# Mutational analysis of a minibinder against titin

The starting design is a 76-residue minibinder with three strands and two helices, set against a fragment of the muscle protein titin (TTN). All structures are computed, and each outcome compares predicted interfaces rather than measurements.

Target sequence: MYDGGTDIIGYVLEMQEKDTDQWYRVHTNATIRNNEFTVTDLKMGQKYSFRVAAVNVKGMSEYSESTAEIEPVERLEIPDLELADDLKKTVTIRAGASLRLMVSVSGRPPPVITWSKKGIDLASRAIIDTTESYSLLIVDKVNRYDAGKYTIEAENQSGKKSATVLVKVYGKCWS

Starting binder sequence: MAEEKRFDSKNGFYFVYYGESIGEFRRKIFALFRAVFGLDSEDPAEDFRLFREFFKKLEKKYRRRRVKLKIRFPPQ

In silico complex, binder last:
Amino acid sequence: MYDGGTDIIGYVLEMQEKDTDQWYRVHTNATIRNNEFTVTDLKMGQKYSFRVAAVNVKGMSEYSESTAEIEPVERLEIPDLELADDLKKTVTIRAGASLRLMVSVSGRPPPVITWSKKGIDLASRAIIDTTESYSLLIVDKVNRYDAGKYTIEAENQSGKKSATVLVKVYGKCWS
Amino acid sequence: MAEEKRFDSKNGFYFVYYGESIGEFRRKIFALFRAVFGLDSEDPAEDFRLFREFFKKLEKKYRRRRVKLKIRFPPQ
Repeated sequence: MYDGGTDIIGYVLEMQEKDTDQWYRVHTNATIRNNEFTVTDLKMGQKYSFRVAAVNVKGMSEYSESTAEIEPVERLEIPDLELADDLKKTVTIRAGASLRLMVSVSGRPPPVITWSKKGIDLASRAIIDTTESYSLLIVDKVNRYDAGKYTIEAENQSGKKSATVLVKVYGKCWS
Repeated sequence: MAEEKRFDSKNGFYFVYYGESIGEFRRKIFALFRAVFGLDSEDPAEDFRLFREFFKKLEKKYRRRRVKLKIRFPPQ
């Protein structure tokens, strides 16, 4: 420790991944000038330890003892669904247009998503694009048989949630 | 998602976890969807490709922001 004055002008922060011997500096500037630093780009599931040294005009202190190992993890979460605003009311669409149902999805583990509609095999009728963050259902060239209630269900080991969208189709080719 | 805090006084470090909230990420997903699919299109396959391209960039940024560790040094 340097003398008792408040003359610390910076810090050096190093990080070590579990099962390696190598410590490496996490900042690009020569020192960290604030009393805090945000480390980004950590890998989920990797364990890390940190150590810090103070810097003043006379030099750098010894490094602190390293921290206990810290592992970034995501907590389990029940599924949640949020409909785009225009889906929260009856969706009215002209025959021949493209129907697009966008739903935000969350939950950990990422939930399994199932779309359904009475009387139609959506796997053959629609394009369904599902990621960990959304599920998008697209029906091209809609007709009267595409009208009705679409149900999306999300399930993981922690729970289940569902939502529905009511679709009406109007207009038709003449006569 | 709420900010998660951890305290480690043994080594004089203070740890604060934080990340972008799911609500902010959802708003960005919906905004991207509206931007790509908000106009009539003559090429639905191109629209879908464009949406997936930009979504991948958005998701990568969100994942990076979700895995952050703020480290506070002890006062001297």

The binder's third strand pairs with the target backbone at Asn35, Phe37 and Val39, while its second strand lies over target Phe50, Val52 and Ile70. Its helices cover another patch, around target Met102, Tyr134 and Leu136, largely with phenylalanines. Each variant mutates the current lead, the best binder so far. Residues belong to the binder unless assigned to the target.

## Phe13Leu and Phe55Pro

Leucine in place of Phe13, with proline in place of Phe55, ranks far worse than the start. No reliable pose emerges. Phe55 had rested against target Thr131, Ser133 and Tyr134, and proline probably distorts its helix, although neither mutation is isolated here.

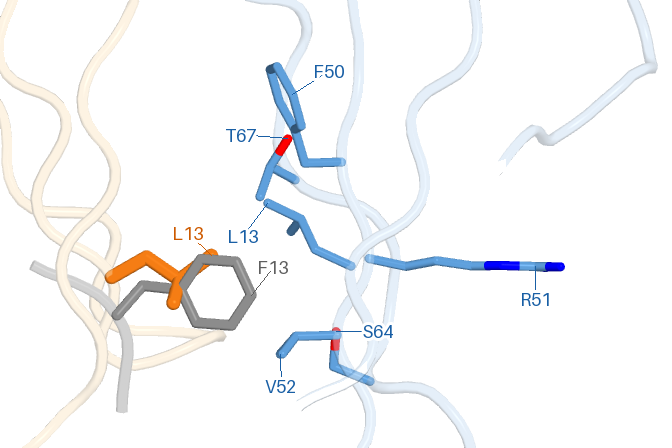
Leucine in place of Phe13 near target Arg51, Val52 and Thr67, with the old side chain gray, the new orange and the target blue. Here and below, any dashes link polar atoms that lie close in one sampled model; only those that persist from model to model count as bonds in the text.

## Phe13Leu and Tyr17Leu

Leucine in place of both Phe13 and Tyr17 is predicted to improve binding and gives a new lead. Leu13 keeps target Val52 but releases Arg51 and Thr67, while position 17 shifts from target Ile70 to Pro72. Aliphatic side chains appear sufficient on this largely nonpolar surface.

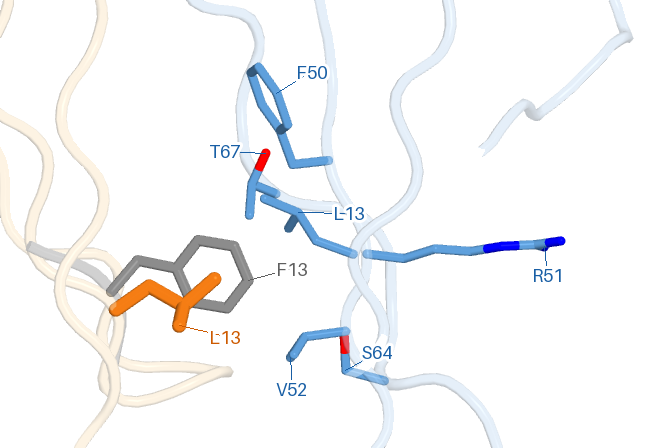
Leucine in place of Phe13 beside target Phe50, Val52 and Thr67.

## Phe33Val and Gln76Asn

Valine in place of Phe33 and asparagine in place of Gln76 bring a large predicted loss. Phe33 spans target Arg100, Met102 and Leu136, whereas valine reaches only the methionine. Asn76 loses glutamine's hydrogen bond to the backbone of target Ile8. Either shortening could be responsible.

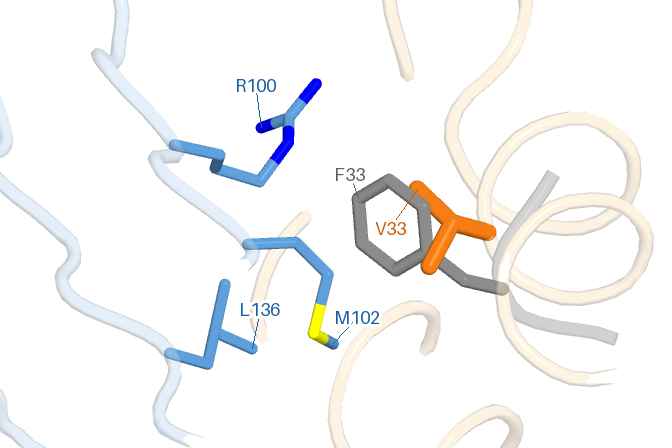
Valine in place of Phe33 near target Arg100, Met102 and Leu136.

## Phe30Thr, Glu59Asp, Arg65Glu and Arg66Trp

With threonine in place of Phe30, aspartate of Glu59, glutamate of Arg65 and tryptophan of Arg66, the variant falls far behind in the prediction. Its placement is uncertain. Plausible costs include removing the Phe30 ring from target Ala84, Met102 and Ser104, and the Arg66 salt bridge to target Glu74.

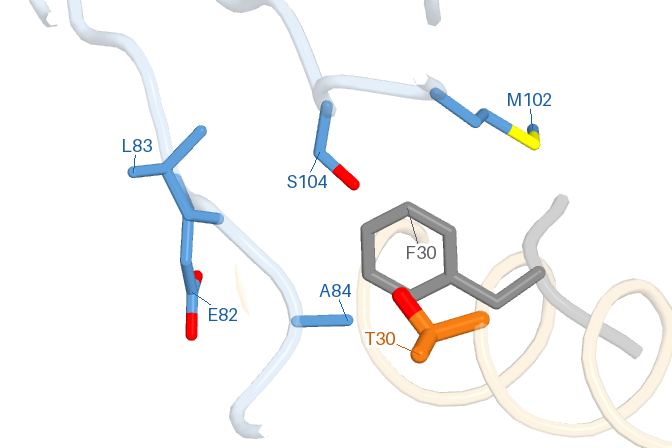
Threonine in place of Phe30 near target Glu82, Met102 and Ser104.

## Val67Leu

Leucine in place of Val67 leaves predicted affinity about level, so the current lead stays. The longer side chain still meets target Met44 and Pro72 but loses Leu42, suggesting that extra bulk adds little in this loop.

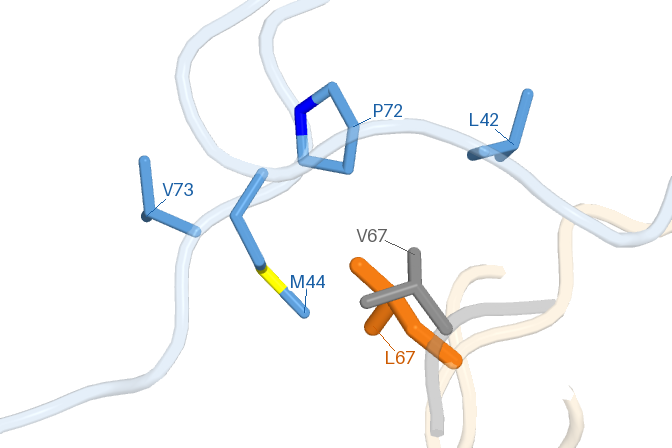
Leucine in place of Val67 near target Leu42, Met44 and Pro72.

## Leu69Phe

Phenylalanine in place of Leu69 ranks worse. It keeps the backbone hydrogen bond to target Val39 and extends its packing from target Phe50 and Ile70 to Leu42 and Pro72. However, Arg6 and Arg64 lose hydrogen bonds to the target backbone, so accommodating the ring may shift the binder.

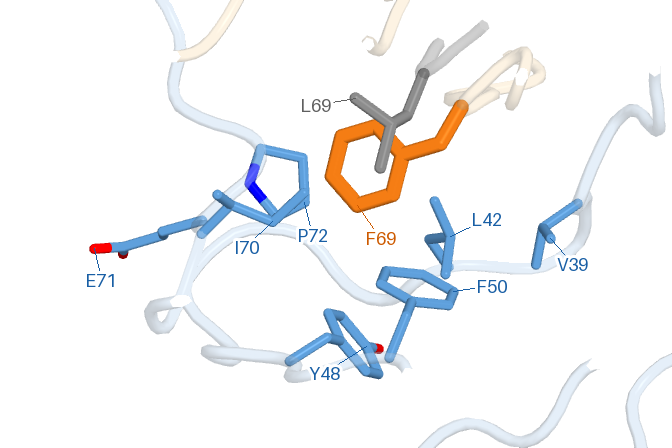
Phenylalanine in place of Leu69 among target Val39, Leu42 and Phe50.

## Phe48Leu

Leucine in place of Phe48 comes out ahead in the prediction and is carried forward. Both side chains touch target Asp129, so the local contact does not explain the result. The smaller residue may let the binder settle differently: Pro44 now meets target Asp140, and Arg72 forms a salt bridge with target Glu36.

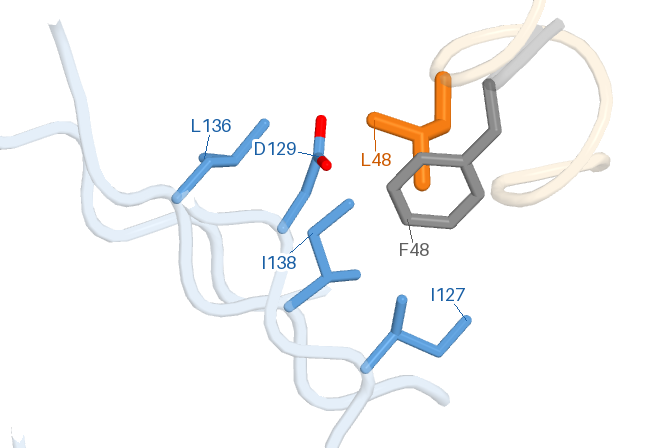
Leucine in place of Phe48 near target Ile127, Asp129 and Leu136.

## Leu69Phe alongside Leu48

In the updated lead, phenylalanine in place of Leu69 again lowers predicted affinity. The ring adds target Tyr48, Ile70 and Pro72 to leucine's contacts, yet Arg6 once more loses its hydrogen bonding to the target backbone. Broader local packing seems to cost fit elsewhere.

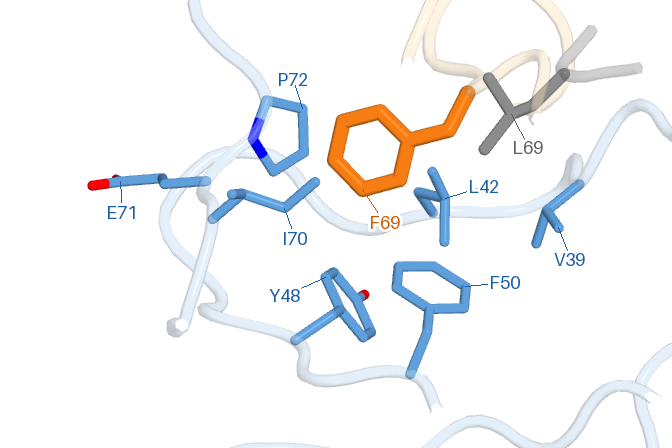
Phenylalanine in place of Leu69 among target Tyr48, Ile70 and Pro72.

## Phe51Pro

Proline in place of Phe51 is predicted to impair binding severely. The binder cannot be placed with confidence. Proline removes a ring that lay on target Met102 and Tyr134 and, lacking an amide hydrogen, probably also disrupts the second helix.

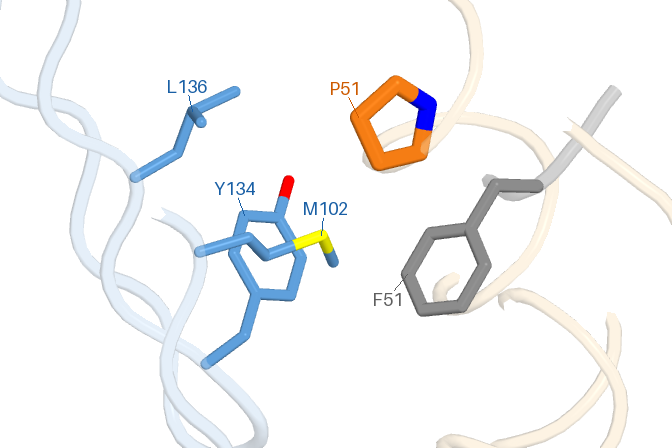
Proline in place of Phe51 near target Met102, Tyr134 and Leu136.

## Arg66Phe

Phenylalanine in place of Arg66 gives a predicted loss. Arginine touches target Met44 and pairs with Glu74, whereas the ring meets only target Asp41. The salt bridge may be worth more than relief from the nearby positive charge of target Arg108.

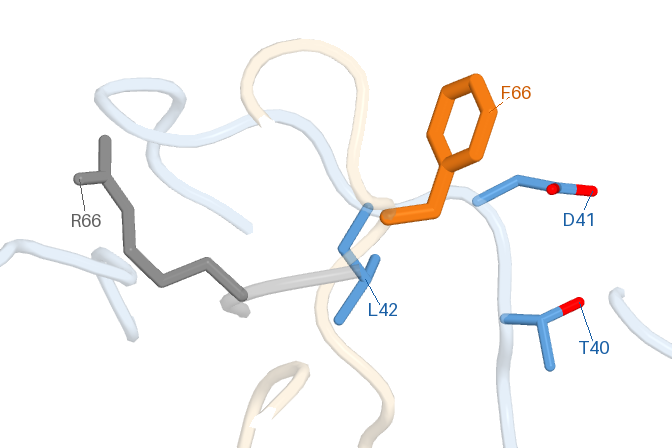
Phenylalanine in place of Arg66 near target Asp41, with the old binder overlaid on the new pose.

## Phe30Leu and Phe51Ile

Leucine in place of Phe30, together with isoleucine in place of Phe51, ranks far worse. No dependable complex is obtained. Both original rings contact target Met102, and hydrophobic character alone apparently cannot replace their breadth at one or both positions.

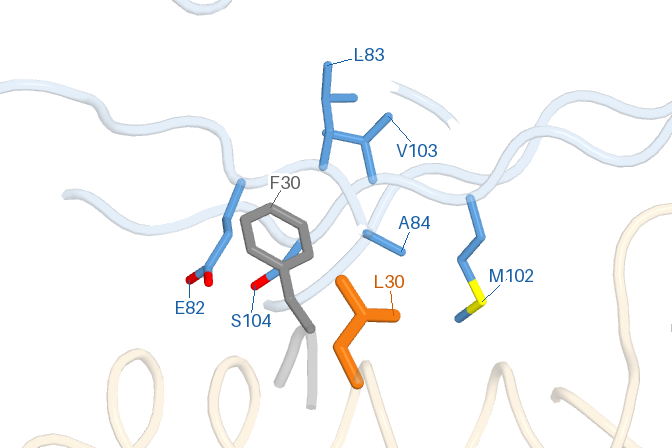
Leucine in place of Phe30 near target Ala84, Met102 and Ser104.

## Phe15Gln

Glutamine in place of Phe15 makes little difference to the ranking and is not retained. Packing against target Phe50, Thr67 and Ile70 disappears from this position. New contacts may compensate, as Tyr14 reaches target Ile70 and Tyr18 hydrogen-bonds to the backbone of target Val73.

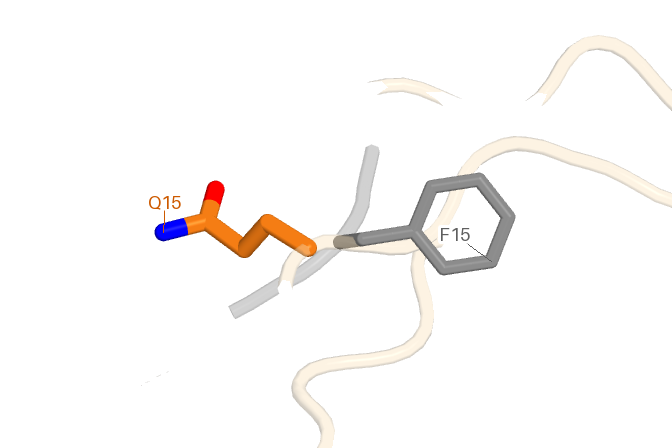
Glutamine in place of Phe15, with the old binder overlaid on the new pose.

## Glu3Arg, Arg6Tyr, Ile22Phe and Arg63Lys

Arginine in place of Glu3, tyrosine of Arg6, phenylalanine of Ile22 and lysine of Arg63 together raise predicted affinity, and this variant becomes the current lead. Where isoleucine touched only target Ser106, Phe22 also covers target Ser104, Val105 and Ser133. Tyr6 stays against target Ile70 without arginine's hydrogen bonds, and positions 3 and 63 make no persistent contact before or after. The wider reach of Phe22 is a plausible contributor, but no variant isolates it.

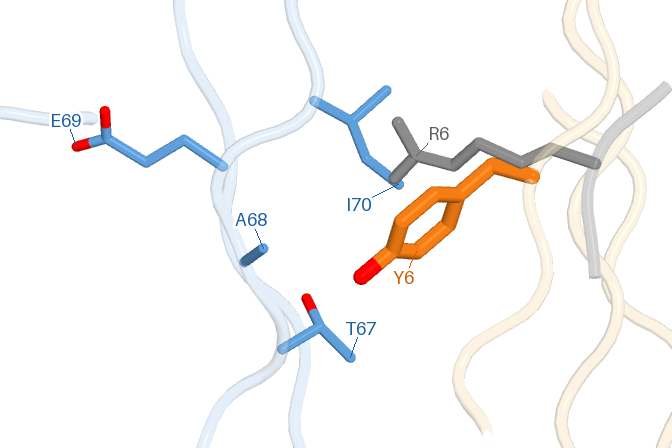
Tyrosine in place of Arg6 near target Ala68, Glu69 and Ile70.

## Leu13Trp, Phe33Val, Asp47Glu and Phe55His

Tryptophan in place of Leu13, valine of Phe33, glutamate of Asp47 and histidine of Phe55 produce a large predicted loss. The pose is unresolved. Val33 again accompanies a steep drop, though crowding at target Val52 by Trp13, or poorer packing on target Tyr134 by the more polar His55, could contribute.

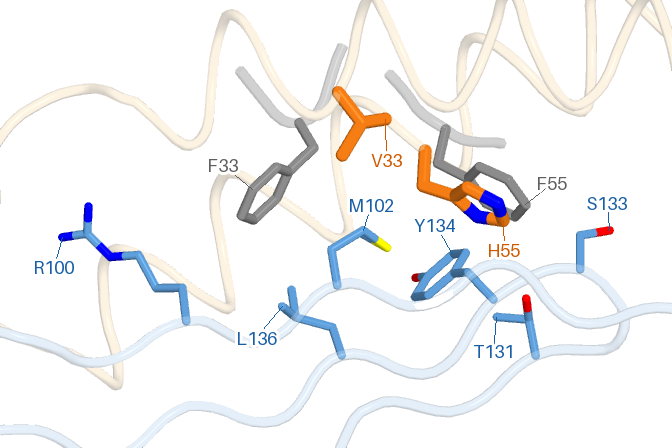
Histidine in place of Phe55 and valine in place of Phe33 near target Tyr134 and Met102, overlaid on the earlier pose.

## Phe37Ile, Phe55Met, Arg72Gln and Phe73Trp

Isoleucine in place of Phe37, methionine of Phe55, glutamine of Arg72 and tryptophan of Phe73 leave the variant behind in the prediction. Ile37 loses target Leu136 and Ile138, Met55 loses target Thr131, and Gln72 trades a salt bridge with target Glu36 for a hydrogen bond. Trp73 keeps most of its site, so the cost may lie with the other mutations.

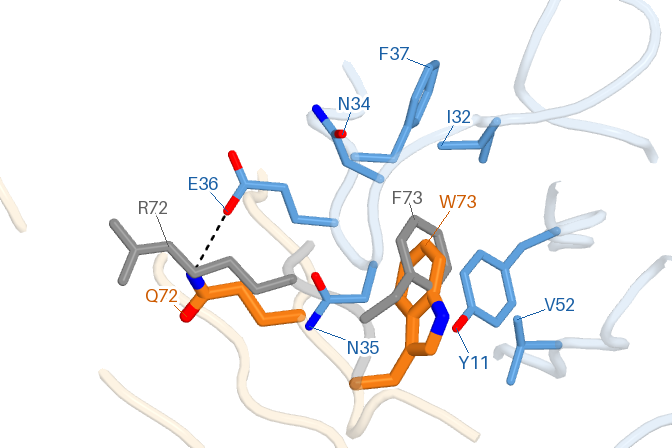
Tryptophan in place of Phe73 and glutamine in place of Arg72 near target Tyr11, Asn35 and Glu36.

## Asn11Arg, Phe15Ile, Leu17Phe and Phe22Arg

Arginine in place of both Asn11 and Phe22, isoleucine of Phe15 and phenylalanine of Leu17 are predicted to impair binding. Arg22 leaves the patch around target Ser106 to pair with target Glu74 and Glu77. Ile15 shifts to target Pro72 and Phe17 to target Met44 and Glu74, while Arg11 finds no stable partner. The new salt bridges apparently do not offset the rearranged packing.

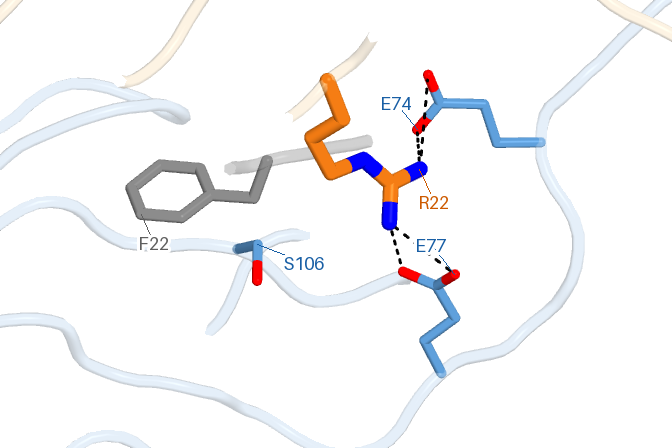
Arginine in place of Phe22 near target Glu74, Glu77 and Ser106, with the old binder overlaid on the new pose.

## Glu4Lys and Lys68Glu

Lysine in place of Glu4, with glutamate in place of Lys68, ranks worse. Position 68 keeps target Thr38 and Thr40, while Lys4 newly touches target Arg75, a potentially repulsive pairing. Phe22 and Phe30 also lose some packing, but the contacts give no clear cause.

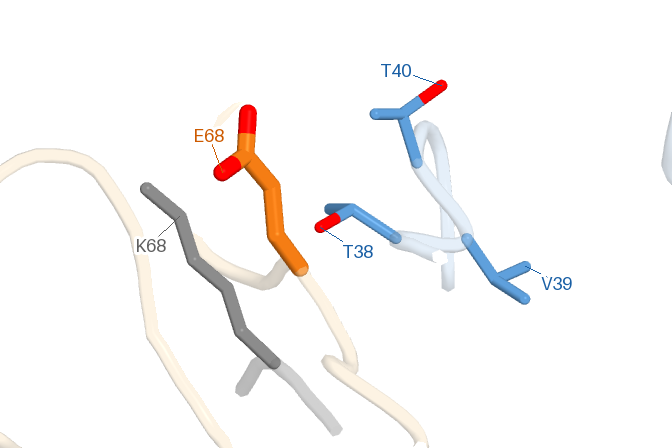
Glutamate in place of Lys68 beside target Thr38 and Thr40.

## The final design and what the target favors

The best design carries arginine in place of Glu3, tyrosine of Arg6, phenylalanine of Ile22, lysine of Arg63, and leucine of Phe13, Tyr17 and Phe48. It ranks far better than the start, with a confidently predicted interface.

Final binder sequence: MAREKYFDSKNGLYFVLYGESFGEFRRKIFALFRAVFGLDSEDPAEDLRLFREFFKKLEKKYKRRRVKLKIRFPPQ

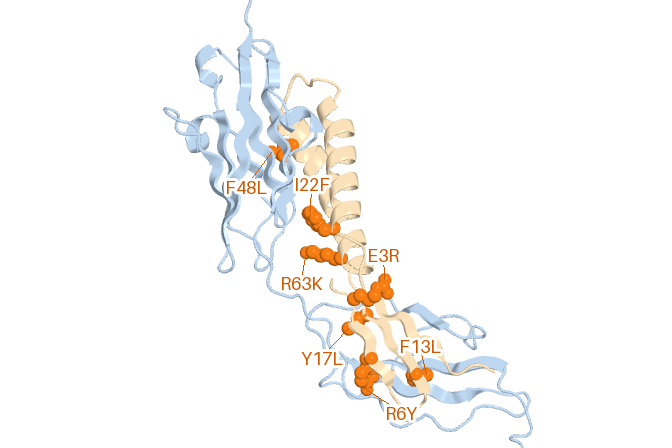
The final complex, with the target pale blue, the binder pale orange and side chains that differ from the start as orange spheres.

The predictions favor an aromatic helical face, with Phe30, Phe33, Phe37, Phe51 and Phe55 covering the region around target Met102, Tyr134 and Leu136, and Phe22 extending it to target Ser106. Much of that evidence comes from combined mutations. On the other patch, the favored arrangement has Leu69, Ile71 and Phe73 pairing with the target backbone and packing around target Phe50 and Val52. Positive side chains at 52, 66 and 72 complement target Asp129, Glu74 and Glu36.

Larger residues are not favored everywhere: leucine ranks above phenylalanine at 48 and 69 and serves well at 13 and 17 together, while valine suffices at 67 and position 15 tolerates glutamine. The predictions argue against proline within the second helix, shrinking the rings around target Met102, and giving up the Arg66 salt bridge for an aromatic side chain.